# Reshaping a minibinder for a NUDIX hydrolase

The binder covers a mostly helical surface of a NUDIX hydrolase, where aromatic and aliphatic side chains lie among charged ones and a few strand residues complete the site. The binder itself has 63 residues and three helices.

Target sequence: MLILIAGPYRSGTNDDPALIAQNMHQMEEVALAVYRKGHMPVCGEWTALPLIKTAGSTQLGDAIFNELFHPAAVRLIDHCDGVLRVGGPSSGADEMMREAERKGKLRFWALDEITNRILTAPTD

Starting binder: PFDYMERMMTPEERRRFHKGMRKLLPINEKIFRDLLLEMGKFSPEEVDQIIDDYRNFMLAKLQ

This is the structural model for those sequences.
């Protein structure tokens, strides 16, 4: 499955670069676990942040950032099989879960809910 | 992007992950092209350049 990892990026950080990096690290730990279950993980940040810079963004949360960052992640859900919600409070990540429901996508709130495809057959 | 995850991966896992990410690249380019045009801030030619620069960056990262 292609699974979007949805979690806090700027939420709870007051834009401190070290705290933002910690949020990304936590999402990547989860992404590696999803990968090792035989799925393909994706974070919207992996693809949107390089584009935002190429489009001329110079600061976190500037106009270009705000017009591209979240809307791109929402559209990426159309191409995913599901969304896994991770980490602490985030209105953006919670919106990803609502978008997944609206689009009829699988929704996960813990790694244990995702089938390990390397071991094959579903247990149920 | 994904620097931590790549450090923890074996070379074979990393190669397969990069292949997966390269398959997503055309999808992301279309999403971003549409959004850039909808912003009304960029000409079609500017959008083409932004997307070309983005694609080249991502392909270099995903070798």
């Amino acid at each position: 499955m292609l699974i979007l990892i949805a979690g806090p990026y700027r939420s709870g950080t007051n834009d401190d670069p070290a705290l933002i990096a910690q949020n990304m690290h936590q999402m990547e730990e989860v992404a590696l676990a999803v990968y090792r279950k035989g799925h393909m993980p994706v974070c919207g940040e992996w693809t949107a942040l390089p584009l935002i810079k190429t489009a001329g963004s110079t600061q976190l949360g500037d106009a270009i950032f705000n017009e591209l960052f979240h809307p791109a992640a929402v559209r990426l859900i159309d191409h995913c099989d599901g969304v896994l919600r991770v980490g602490g409070p985030s209105s953006g990540a919670d919106e990803m879960m609502r978008e997944a429901e609206r689009k009829g996508k699988l929704r996960f709130w813990a790694l244990d809910e995702i089938t390990n495809r390397i071991l094959t057959a579903p247990t149920d | 992007p994904f620097d931590y995850m790549e450090r923890m991966m074996t070379p074979e896992e990393r190669r397969r992950f990069h292949k997966g990410m390269r398959k997503l690249l055309p999808i992301n380019e279309k999403i971003f092209r549409d959004l850039l045009l909808e912003m009304g801030k960029f000409s079609p030619e500017e959008v083409d350049q932004i997307i070309d620069d983005y694609r080249n960056f991502m392909l270099a990262k995903l070798q």

Every complex here is a computed model, and every binding outcome is a prediction rather than a measurement. Each variant is built on the current lead, initially the starting binder, and compared with it. Residues belong to the binder unless marked as the target's.

## I27->L

Could I27->L cost the binder some of its grip? Yes, the predicted grip loosens. Both side chains rest against target H79 from helix 2, so the contacts do not explain the loss.

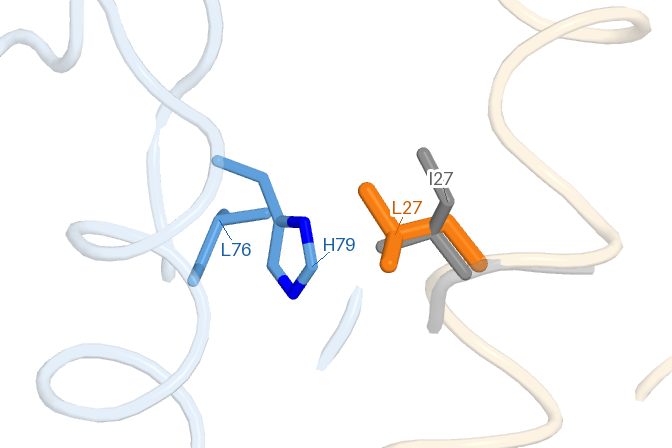
I27->L beside target L76 and H79, with the old side chain gray, the new one orange and target residues blue. These views use one predicted model apiece and draw its polar contacts as dashes; only those that persist from model to model count as bonds in the text.

## K41->Y

Would the K41->Y variant bind more weakly than the current lead, or more strongly? Probably neither; the predictions are roughly equal. The loop lysine has no steady partner, whereas tyrosine lies against target I64 and E67 and hydrogen-bonds to the latter. Meanwhile, D53 leaves target T54. The substitution is not kept.

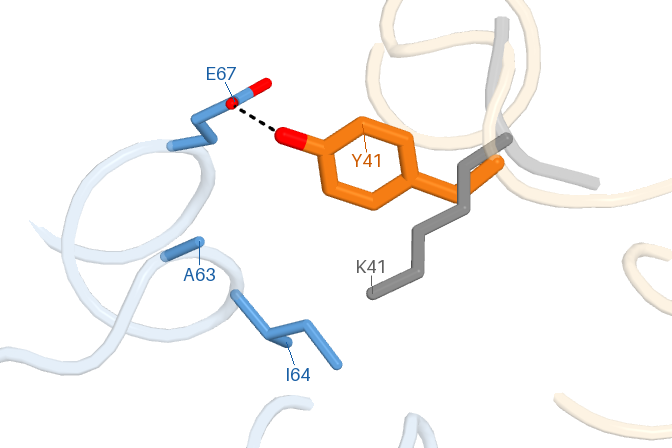
K41->Y with target A63, I64 and E67.

## L35->E + K41->V + F57->Y

Is L35->E + K41->V + F57->Y predicted to be an improvement? No, a step backward. In helix 2, E35 forms a salt bridge with target R75 but gives up leucine's contacts with target L68 and A72. Position 41 stays unengaged, and 57 still meets target P50. Lost hydrophobic packing is a plausible cause, though not isolated.

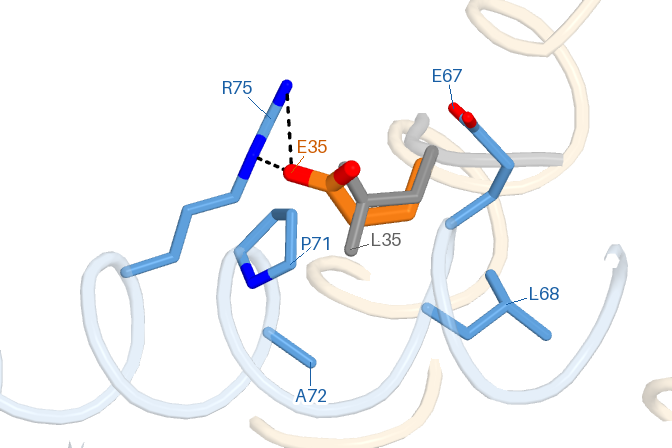
L35->E with target E67, L68, P71, A72 and R75.

## D3->A + E13->I + F17->Y

Could D3->A + E13->I + F17->Y loosen the binder's hold? Yes, the modelled hold weakens. A3 gains a backbone hydrogen bond to target E28. In helix 2, however, I13 loses glutamate's salt bridge to target R36 and backbone hydrogen bond to target Y35. Y17 trades target W46 for packing and a hydrogen bond at target P41, and M21 also leaves that tryptophan.

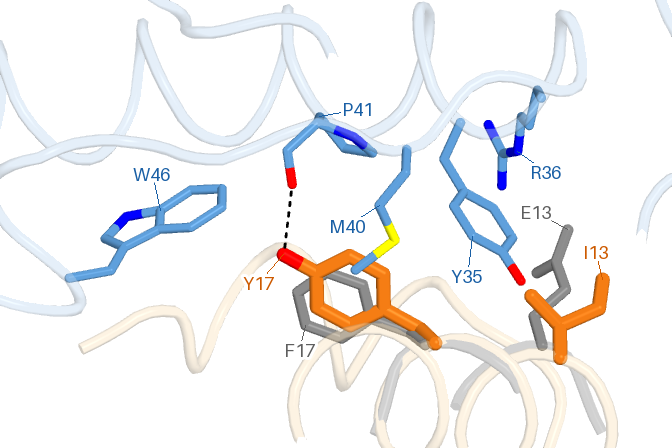
F17->Y and E13->I with target Y35, R36, M40, P41 and W46.

## F2->H + E13->P + F42->I

Would F2->H + E13->P + F42->I weaken binding or strengthen it? Neither, by prediction, so the current lead stays. H2 still meets target W46, and loop position 42 has little contact either way. P13 keeps the backbone hydrogen bond to target Y35 but loses the bridge to target R36. That bridge may be dispensable, or new contacts from M5 and F17 may compensate.

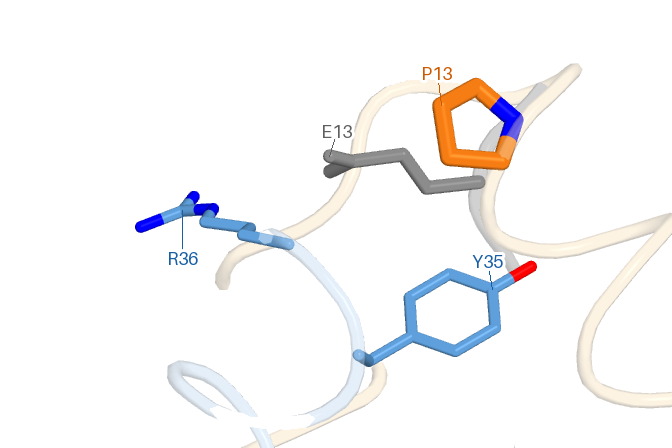
E13->P with target Y35 and R36.

## Y4->H + N28->I + D48->S

Is Y4->H + N28->I + D48->S expected to improve on the current lead? No, it is roughly equal and is set aside. In helix 1, histidine preserves tyrosine's contacts with target H25 and E28 and hydrogen-bonds to target E29, suggesting that either ring can serve. Position 28 still touches target T47, while 48 has no lasting partner.

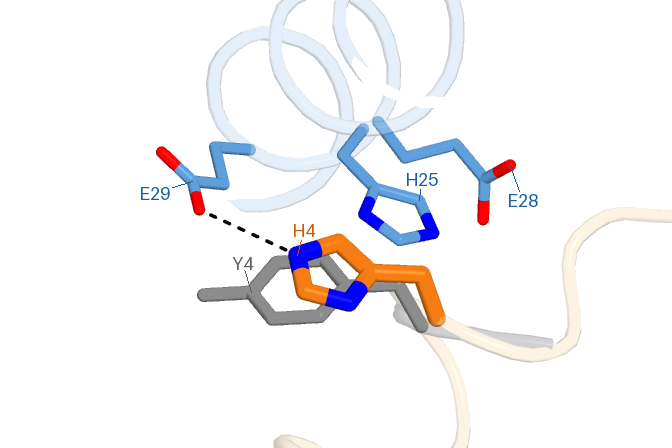
Y4->H with target H25, E28 and E29.

## L24->E

Could L24->E cost the binder some grip? Yes, the computed grip slackens. Leucine in helix 2 nestles against target strand residues L2 and V42, whereas glutamate only grazes the first. A carboxylate probably suits this nonpolar patch poorly, since it must shed water without gaining a charged partner.

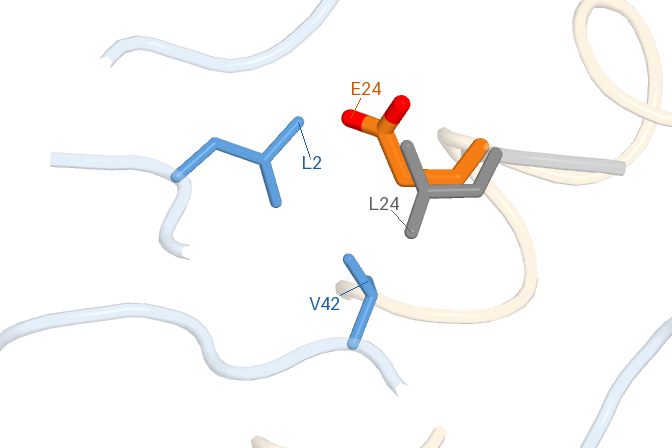
L24->E with target L2 and V42.

## E13->I + F17->Y + M39->V

Would E13->I + F17->Y + M39->V make binding weaker or stronger? Far weaker, the prediction says. The bridge to target R36 disappears again, as does packing on target W46 from positions 17 and 21. The shorter V39 also keeps target E67 but loses target L68, which may deepen the earlier setback, although that variant also differed by carrying D3->A.

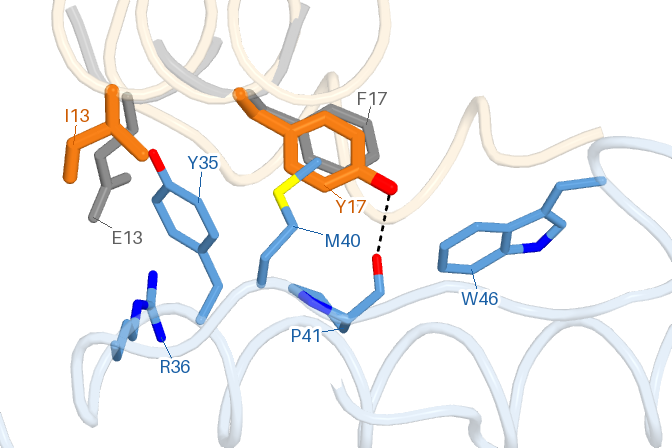
F17->Y and E13->I beside target Y35, R36, M40, P41 and W46.

## P1->I

Is P1->I a predicted improvement? No, it is a setback. Either N-terminal residue lies against target W46. Elsewhere, F17 gains target P41 and D53 loses target T54, shifts that offer no clear explanation.

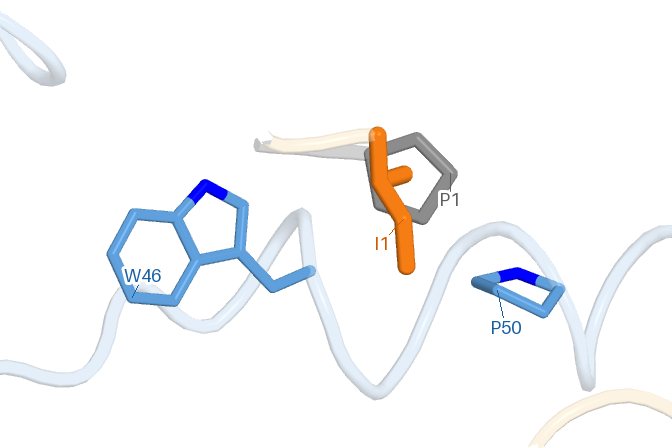
P1->I with target W46 and P50.

## I27->S + L36->V + I50->F

Could I27->S + L36->V + I50->F weaken the grip? Yes, it loosens in the model. The three positions keep their respective partners: target H79, target L68, and target T54 and A55. M58, however, leaves target P50. Smaller side chains on helix 2 may bury less surface, or the bulky phenylalanine may displace helix 3.

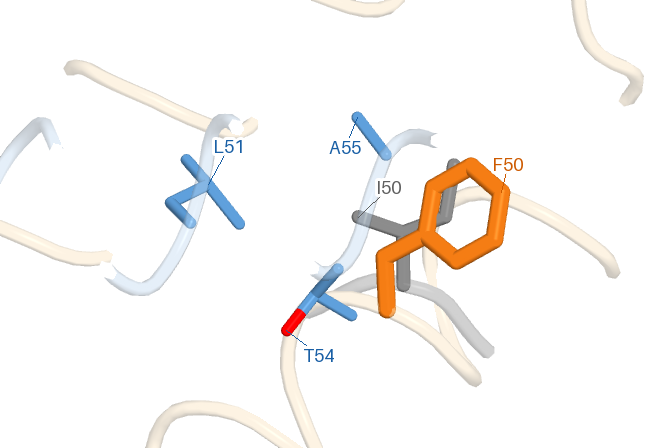
I50->F with target L51, T54 and A55.

## N28->A + K30->R + D53->K

Would N28->A + K30->R + D53->K bind more weakly or more strongly? More strongly, by prediction, and it becomes the current lead. Position 28 still meets target T47, 53 still meets target T54, and 30 remains without a steady partner. Elsewhere, M8 reaches target E29 and F17 adds a backbone hydrogen bond to target Y35. Alanine favors helices more than asparagine and may steady helix 2, but no substitution can be credited alone.

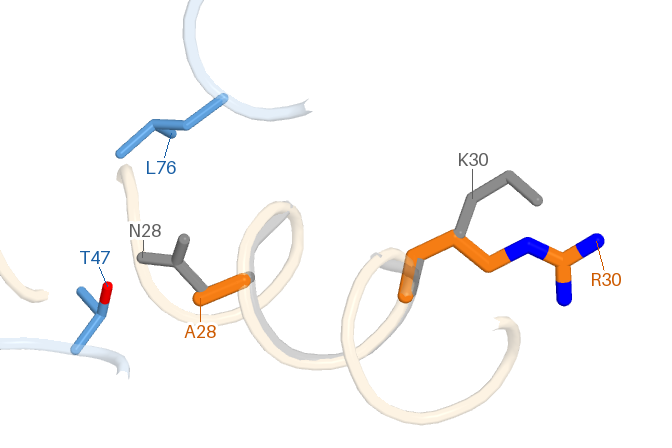
N28->A and K30->R with target T47 and L76.

## F32->S

Is F32->S predicted to improve on the current lead? Yes, and it is carried forward. Phenylalanine in helix 2 touches target T47, A48, L51 and A72, while serine keeps only target L51. Elsewhere, K41 gains a salt bridge to target E67 and F2 a backbone hydrogen bond to target E28, although L35 leaves target L68. Removing the ring may let the binder settle more comfortably.

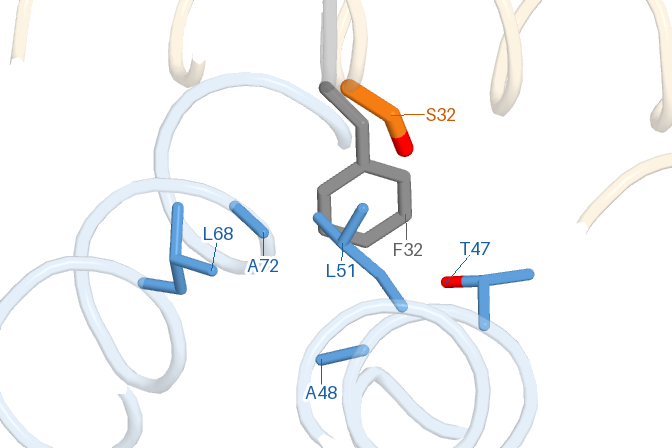
F32->S with target T47, A48, L51, L68 and A72.

## R16->G + K41->R + L62->M

Could R16->G + K41->R + L62->M cost some grip? No, the predicted grip tightens, making this the current lead. R41 preserves the bridge to target E67, position 16 still only brushes target Y35, and 62 stays unengaged. L35 regains target L68, while F2 loses its bond to target E28. Arginine's broad charged group may pair better with glutamate, but the contacts leave the cause open.

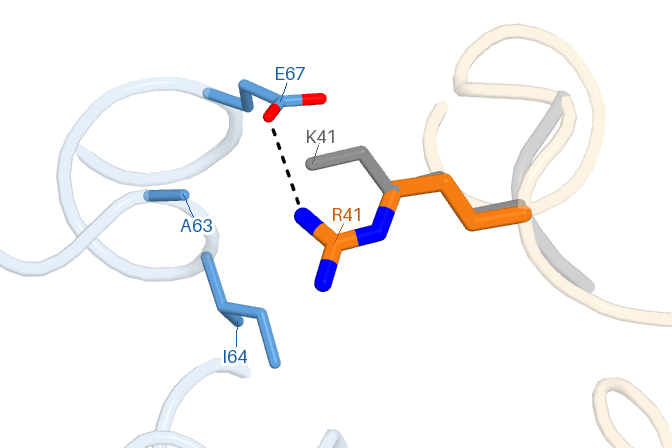
K41->R with target A63, I64 and E67.

## R7->S + M8->L + P11->E

Would R7->S + M8->L + P11->E bind less tightly or more? Probably neither; predicted binding is similar, and the current lead stands. In helix 1, leucine reproduces methionine's packing against target L32 and backbone hydrogen bond to target R36. Positions 7 and 11 lack steady target contacts before and after.

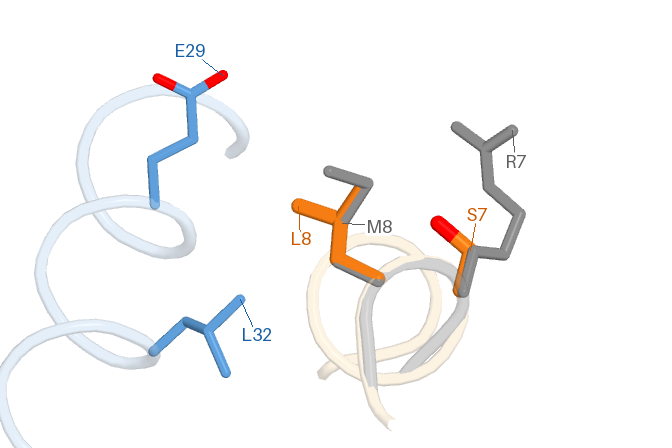
M8->L and R7->S with target E29 and L32.

## E13->I + F17->L + I27->Q

Is E13->I + F17->L + I27->Q expected to be an advance? No, a step back. I13 reaches target L32 but forfeits glutamate's polar bonds. L17 gains target P41 while losing target M40 and W46, and Q27 stays against target H79. M8 and M9 also leave target L32, suggesting that the disturbance spreads toward helix 1.

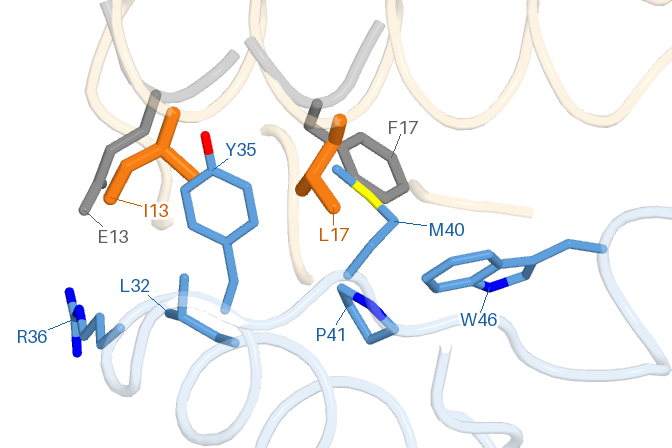
F17->L and E13->I with target L32, Y35, R36, M40, P41 and W46.

## F2->V + D34->P + E38->L

Could F2->V + D34->P + E38->L loosen the hold? Yes, it is predicted to slip. V2 keeps target W46, but P1 loses it. L38 cannot form glutamate's salt bridge to target R75. Position 34 only skims that arginine either way, yet proline lacks a backbone amide hydrogen and may distort helix 2.

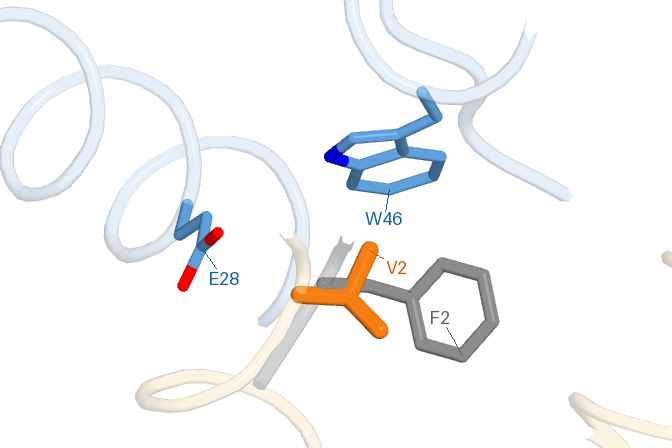
F2->V with target E28 and W46.

## D3->E + M8->L + K53->D

Would D3->E + M8->L + K53->D weaken or strengthen binding? Probably neither; the computed outcome is about equal, and nothing is kept. Position 3 still grazes target E28, L8 preserves methionine's contacts, and 53 stays against target T54. Tolerance of aspartate suggests that a positive charge at 53 is not essential.

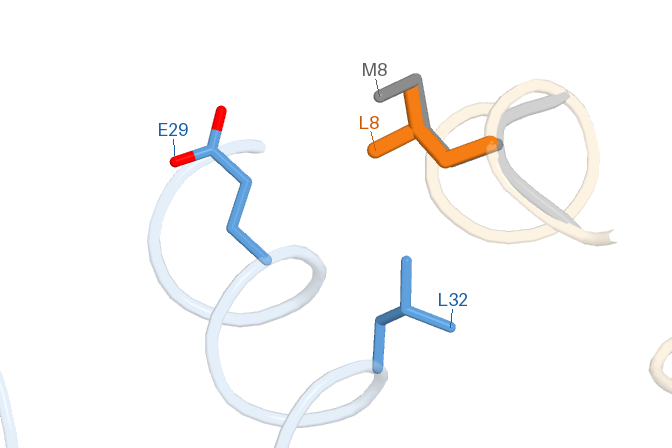
M8->L with target E29 and L32.

## The resulting design

The best design carries R16->G + N28->A + K30->R + F32->S + K41->R + D53->K + L62->M. It is predicted to bind far better than the starting binder, and its interface is modelled with confidence.

Final binder: PFDYMERMMTPEERRGFHKGMRKLLPIAERISRDLLLEMGRFSPEEVDQIIDKYRNFMLAKMQ

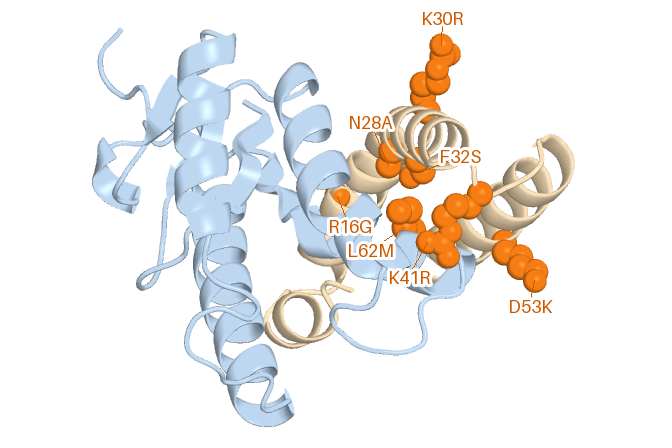
The final complex, with the target pale blue, the binder pale orange and side chains changed from the start as orange spheres.

## What this target wants from a binder

The predictions favor broad nonpolar coverage. P1, F2, M5, F17 and M21 gather around target W46, and L24 covers target L2 and V42. I31, L35, L36 and M39 line the target helix bearing L68 and A72, while I50, Y54, F57 and M58 cover the target stretch from T47 to A55. Position 8 appears to accept methionine or leucine, and position 4 tyrosine or histidine.

The favored design also pairs E38 with target R75, R41 with target E67 and, perhaps less critically, E13 with target R36. More bulk is not always preferred: serine beats phenylalanine at 32, and alanine at 28 belongs to an improved combination.

The predictions argue most directly against glutamate at 24, leucine at 27 and isoleucine at 1. With less certainty, because the substitutions come in groups, they discourage combining isoleucine at 13 with replacement of F17, charging position 35, shortening 36 or 39, enlarging 50, placing proline at 34 or removing the acid at 38.